Researcher: The target is a cytochrome c5 family protein from Gammaproteobacteria, and the binder is a 93-residue minibinder.

Target sequence: MTKHRFMLPLILACSACSQAPHPGQAIWEDTCKVCHSTGLAGAPVIGNQAAWNKRLVRGKDSLYQHALEGWGDMPARGGNPALSDDEVRLAVDYMVSKVK

Starting binder: PSLLRFVDAMYVLGKLLLKGMSAKIFLKRLLLFGKQFARAVRTQGMSKEDVRMFKEMLRAGKKLFRTKSPKAKERVVREMERIHRKVERYARQ

Modelled complex:
Amino acid sequence: MTKHRFMLPLILACSACSQAPHPGQAIWEDTCKVCHSTGLAGAPVIGNQAAWNKRLVRGKDSLYQHALEGWGDMPARGGNPALSDDEVRLAVDYMVSKVK
Amino acid sequence: PSLLRFVDAMYVLGKLLLKGMSAKIFLKRLLLFGKQFARAVRTQGMSKEDVRMFKEMLRAGKKLFRTKSPKAKERVVREMERIHRKVERYARQ
């Protein structure tokens, strides 16, 4: 009976967080941001529609494979060997989610 | 990119070395930041203070590269964090 009062304030705090960050955002911020926030080494800058559309021509599976294995000046897993395959895919998803 | 964007990216790069990024990749990226910032100075007109703070972070990154001990590396990354926070405060003004 009294449990509803305790839960309601916590739910409201969680409601302020109901638009939770994309699950790849933290992964991107800890790794891919080095190059993809600055354009370093010719990396397509996150949010740059023309640069990302050019890369998306081959499809999203190609982006995953390049990120996992490395491609040109982009090291495998963005240079972070601690990332799992799923974490790499989530970071790619995050960058793709910013293409409009 | 702004001074804050450069310094933020360099701090993330330093943390990646602790996470196992190869020293060769780390150094190549660090030196590329030096070149990219020099280009930005020529094209955007960075202030003396911007240049000083960027150079402070670049020096810390080179120190991190030269530092062998994992414990000493952690201390240098904390130095890079302090520089990052200083630049954040500066950018808010």

Where do they meet?

Modeller: The site combines helical target residues, including D30, T31, K33, V34 and T38, with loops carrying L40, D73, P75 and G78 to A82. The binder faces it with helices 1 and 2. All structures and binding effects here are model predictions, so experiments might show something different.

Researcher: With the starting binder as the reference, meaning the best design so far, what do V12F and G20S do?

Modeller: The predicted effect is strongly negative. Binder V12, in helix 1, rests against target D30 and V34, while loop residue G20 grazes target P81. The mutant cannot be placed reliably. Phenylalanine may be too bulky, or the loop may need glycine's flexibility.

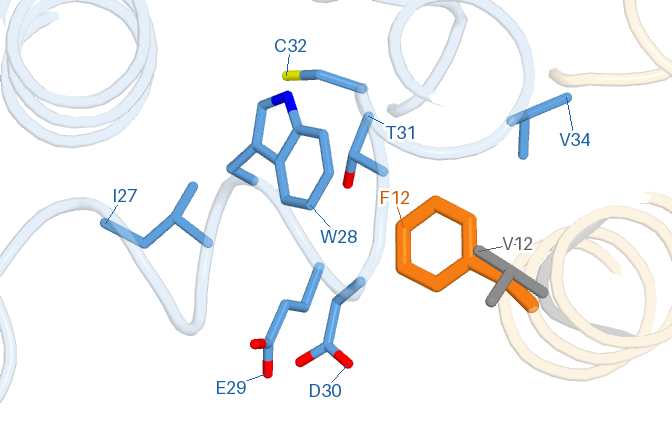
V12F overlaid on the reference pose near target D30, T31 and V34, with the old side chain gray, the new one orange and target residues blue. Throughout, dashed lines are the polar contacts of just the one model drawn; some don't hold up in repeat predictions, and the text doesn't count them.

Researcher: What about R5Q, in helix 1?

Modeller: Its predicted effect is positive, and this mutant becomes the reference. Arginine lies against target S37 and T38, whereas glutamine only brushes them. Perhaps a long, charged side chain is costly beside two neutral residues that offer no salt bridge.

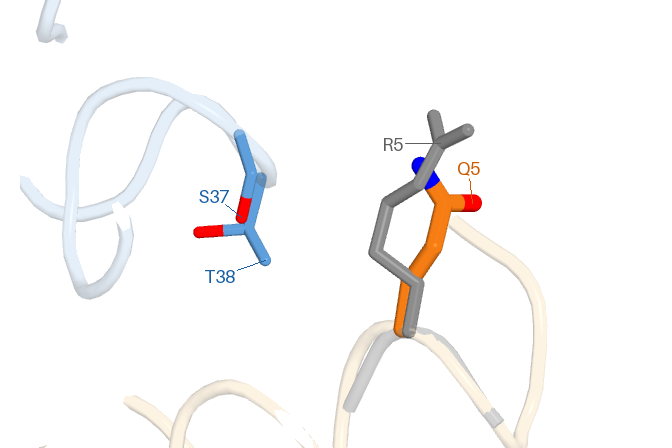
R5Q beside target S37 and T38.

Researcher: And A9Q, one turn along?

Modeller: That has a strongly negative predicted effect. Alanine sits against target V34, and glutamine trades that contact for a hydrogen bond to target T38. Binder K19 and L32 gain contacts with target N80 and A41, while binder Q36 loses its packing against target L40. A small, close-fitting side chain seems to matter more than the additions.

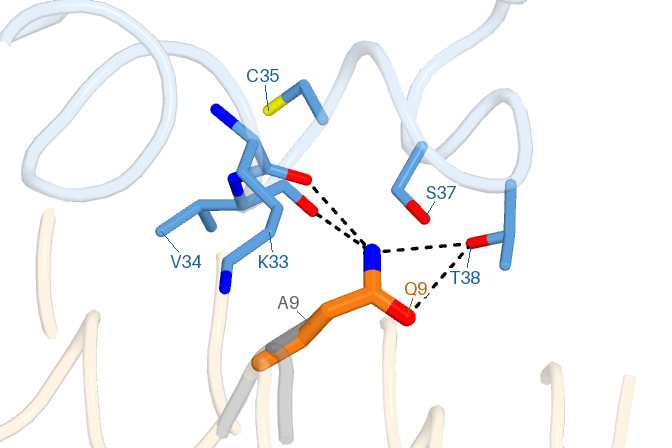
A9Q near target V34, S37 and T38.

Researcher: How do L16P and F33P fare?

Modeller: The predicted effect is strongly negative, with no dependable binding arrangement. In the reference, binder L16 meets target T31 and N80, and binder F33 covers target V34, T38 and L40. Proline lacks the backbone NH that helices use for hydrogen bonding, so these mutations probably distort both interface helices as well as removing packing.

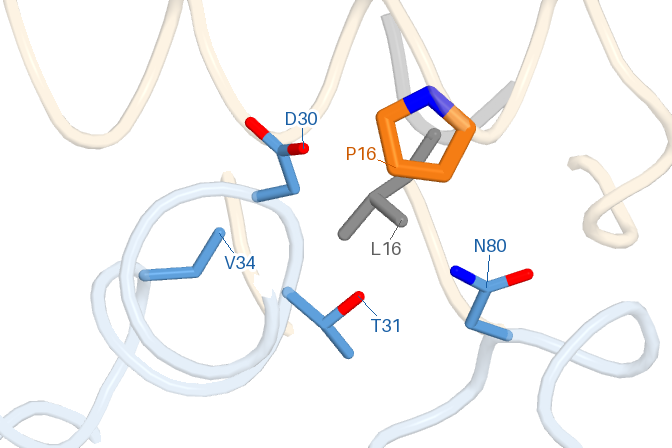
L16P overlaid on the reference pose near target T31 and N80.

Researcher: What happens with P1V and L13M?

Modeller: Together their predicted effect is negative. The binder's first residue still touches target T38, and position 13 in helix 1 still meets target V34. Binder Q36 stops packing against target L40, but the contacts explain little otherwise.

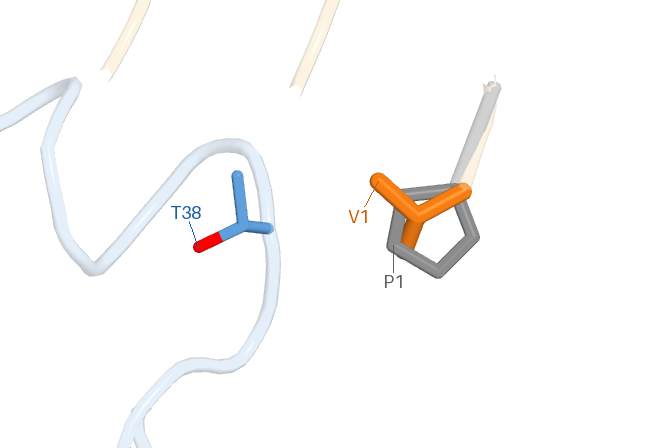
P1V beside target T38.

Researcher: And D8A with A9R, both in helix 1?

Modeller: Strongly negative in the predictions, and the binder's placement becomes uncertain. The mutations remove binder D8's salt bridge with target K33 and put a long, charged residue where alanine meets target V34. Crowding would fit the A9Q result, though either mutation could be responsible.

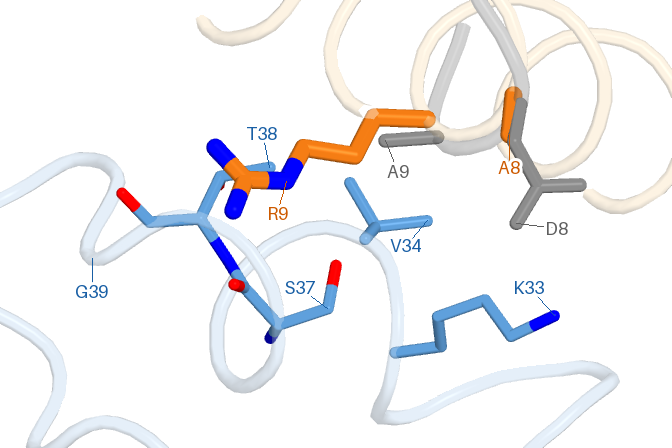
A9R and D8A overlaid on the reference pose near target K33, V34 and T38.

Researcher: What do L13G and I25L do?

Modeller: Their predicted effect is also strongly negative, and no trustworthy pose emerges. Binder L13 normally contacts target V34, and binder I25, in helix 2, contacts target P75. Glycine removes a hydrophobic side chain and tends to loosen helices, making it the likelier cause, but it is not tested alone.

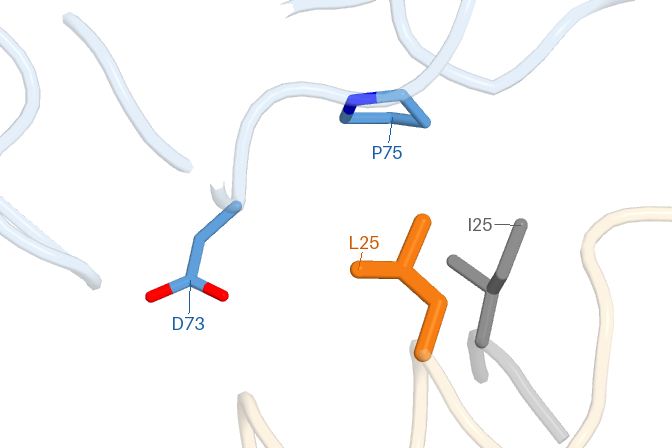
I25L near target D73 and P75.

Researcher: How about Q5L with R29L?

Modeller: The predicted effect is positive, so both enter the reference. Binder L5 sits more closely against target S37 and T38 than glutamine does. In helix 2, binder L29 gives up arginine's hydrogen bond to the target D73 backbone, keeps target L40 and adds target C35. Binder P1 loses its contact with target T38. Leucine plausibly suits the nonpolar patch at C35 and L40, although the gain belongs to the pair.

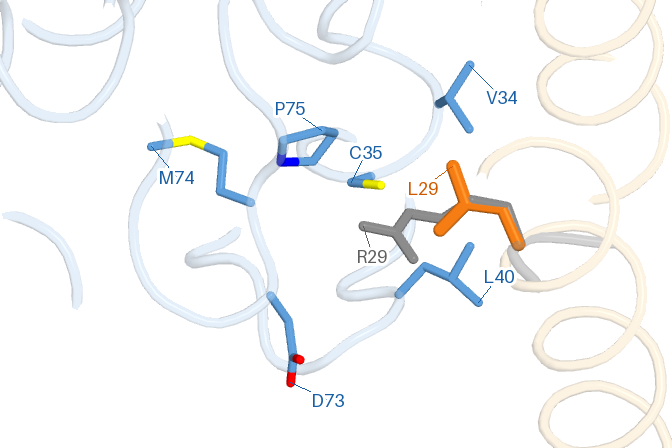
R29L near target C35, L40 and D73.

Researcher: What does G20Y do in the loop between those helices?

Modeller: It has a negative predicted effect. Glycine hardly reaches target P81, while tyrosine lies across target N80, P81 and A82. The added contact may not repay the loss of a residue that lets the backbone turn easily.

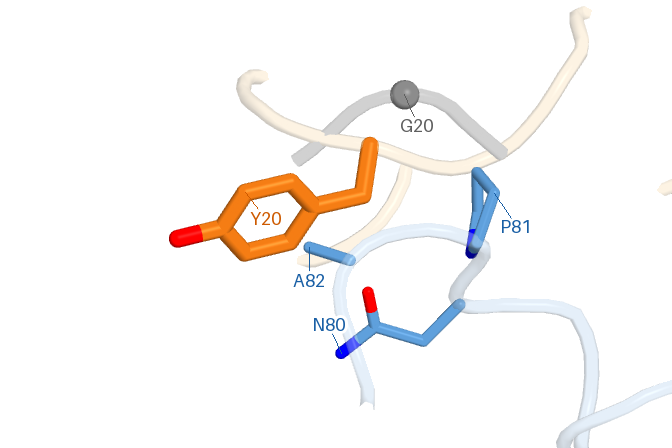
G20Y beside target N80, P81 and A82.

Researcher: And L58H with E74R, in helices 3 and 4?

Modeller: Here the predicted effect is negative. Neither position has a persistent target contact before or after, so the interface offers no explanation. A disturbance of the binder's own fold is possible.

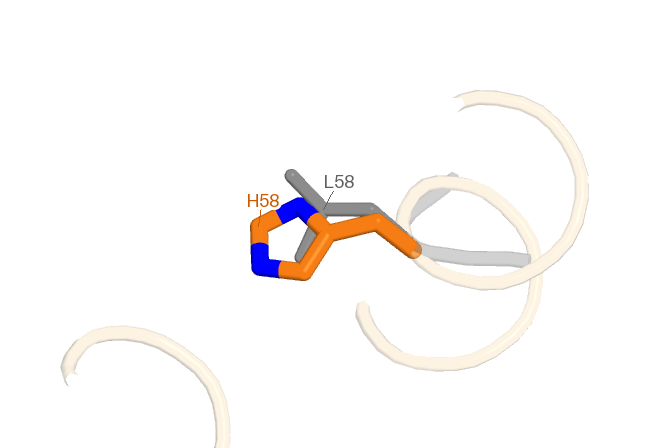
L58H, with no target residue close enough to show.

Researcher: What about L5I and L16A?

Modeller: The predicted effect is strongly negative. Isoleucine only skims target S37 and T38, where leucine packs, and alanine loses binder L16's contacts with target T31 and N80. Helix 1 appears to loosen its hold at two places, whose contributions cannot be separated.

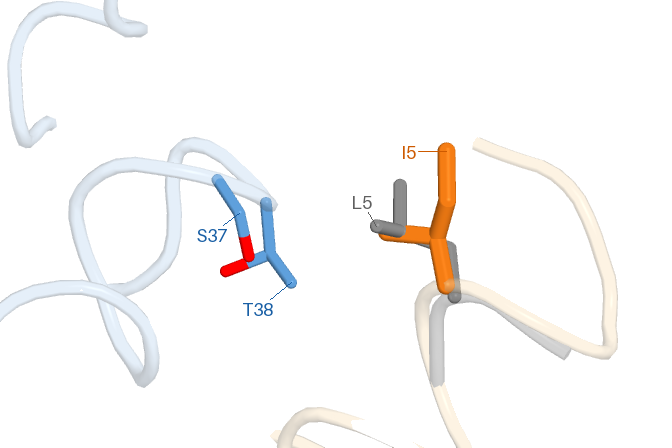
L5I beside target S37 and T38.

Researcher: How do L5Q and F6T fare?

Modeller: This pair has a positive predicted effect and joins R29L in the reference. Binder position 5 returns to light contact with target S37 and T38, and position 6 makes no lasting target contact as either residue. Elsewhere, binder P1 regains target T38 and binder L32 picks up target A41. The helices may settle differently, but the contacts at the mutated positions do not explain the gain.

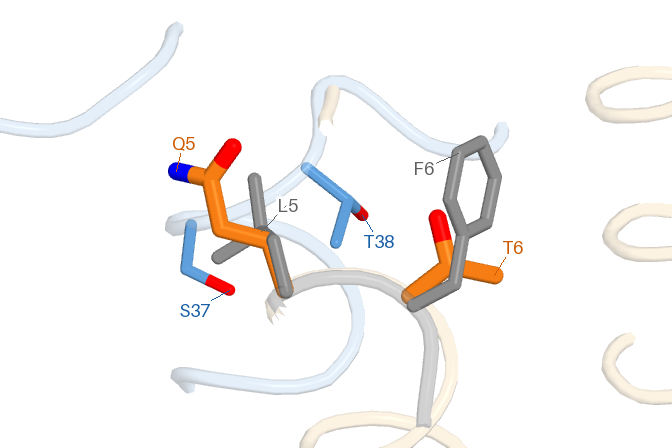
L5Q and F6T near target S37 and T38.

Researcher: And I25W with K28Y, in helix 2?

Modeller: The predicted effect is roughly neutral, so the reference stays. Tryptophan keeps the contact with target P75 and adds target D73. Tyrosine replaces lysine's salt bridge to that aspartate with a hydrogen bond and packing. Gains and losses may cancel, or this region may simply be tolerant.

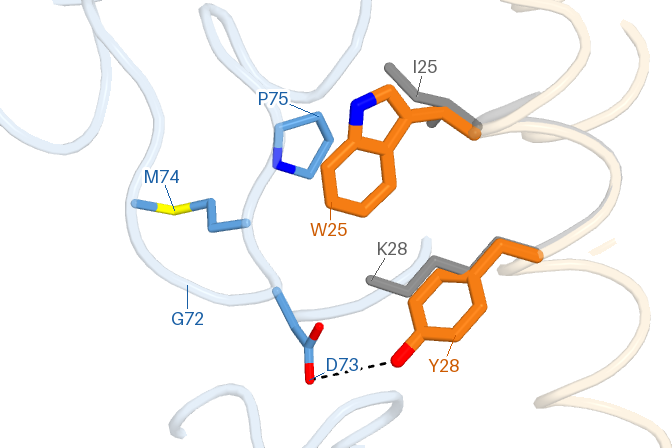
I25W and K28Y near target D73 and P75.

Researcher: What does L16F do?

Modeller: Its predicted effect is strongly negative. Phenylalanine keeps target T31 and N80 and reaches target G79, but the binder shifts. Binder P1 moves from target T38 to L40, and binder Q5 and L29 gain packing against target T38 and P75. Meanwhile, binder D8 loses its salt bridge to target K33, and binder A9 leaves target V34. The larger ring seems to push helix 1 out of its seat.

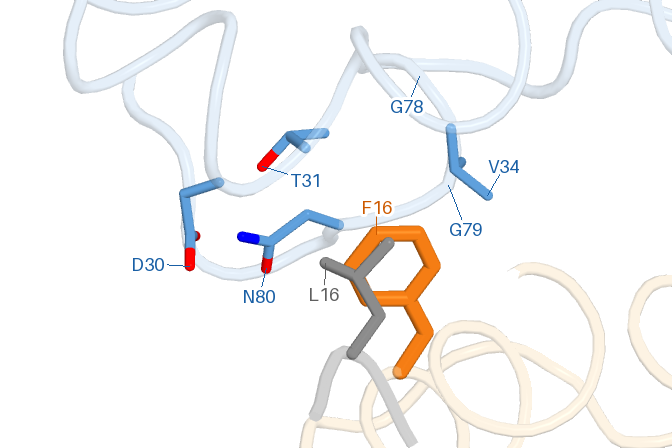
L16F near target T31, G79 and N80.

Researcher: How about I25W with K28T?

Modeller: The predicted effect is about neutral, and neither is kept. Tryptophan again spans target D73 and P75, while threonine loses the salt bridge to target D73 and makes no regular contact. That bridge therefore looks dispensable, at least alongside tryptophan.

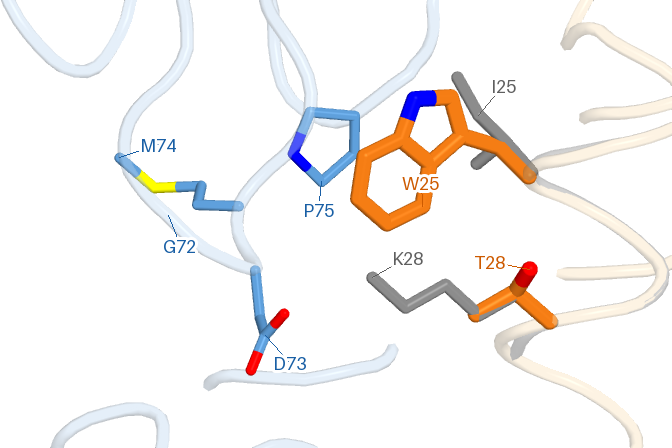
I25W and K28T near target D73 and P75.

Researcher: And P1D with M21R, both outside the helices?

Modeller: The pair has a strongly negative predicted effect. Aspartate loses proline's contact with target T38, and arginine meets target N80 and A82 instead of G79. Binder S22 gains hydrogen bonds to the target G79 backbone, but binder L16 and F33 lose target T31 and T38, respectively. The new polar contacts apparently fail to compensate for lost packing, and neither mutation can be singled out.

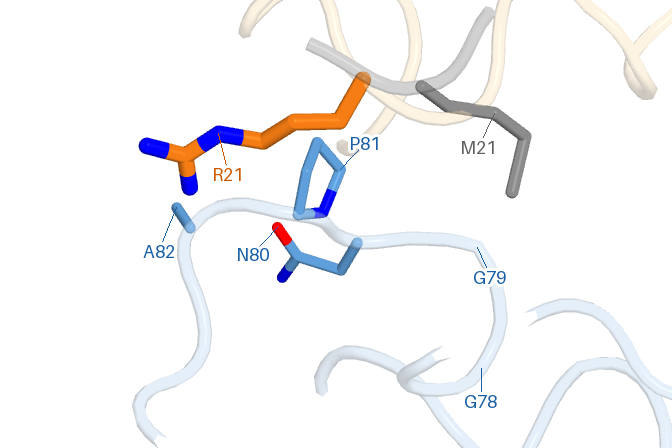
M21R near target G79, N80 and A82.

Researcher: Which design is best overall?

Modeller: The one carrying R5Q, F6T and R29L. Their combined predicted effect relative to the start is strongly positive, and the interface is modelled with confidence.

Final binder: PSLLQTVDAMYVLGKLLLKGMSAKIFLKLLLLFGKQFARAVRTQGMSKEDVRMFKEMLRAGKKLFRTKSPKAKERVVREMERIHRKVERYARQ

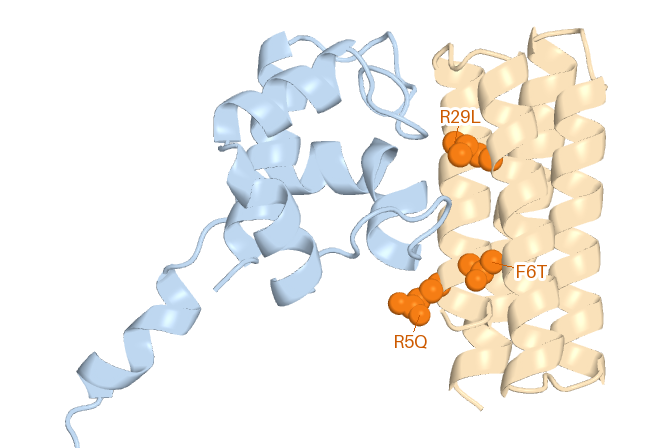
The final complex, with the target pale blue, the binder pale orange and side chains that differ from the start as orange spheres.

Researcher: What does this target want from a binder?

Modeller: The predictions favor two intact helices presenting a closely fitted, mostly nonpolar face. On helix 1, small A9 and aliphatic V12 and L13 gather around target V34, leucine at 16 fits target T31 and N80, and acidic D8 pairs with target K33. On helix 2, hydrophobic L29, L32 and F33 cover target L40, while polar Q36 hydrogen-bonds to the target T38 backbone.

They also favor glutamine over arginine at binder position 5 and glycine at 20. Binder T6 and L29 are supported only as parts of paired mutations, and positions 25 and 28 tolerate some variation. The predictions argue against enlarging position 9 or placing phenylalanine at 16 and, less directly, against bulk at 12, shrinking 13 or 16, prolines in the interface helices, and charges at 1 and 21 together. Extra contacts alone do not ensure better predicted binding, especially when the existing fit is disturbed.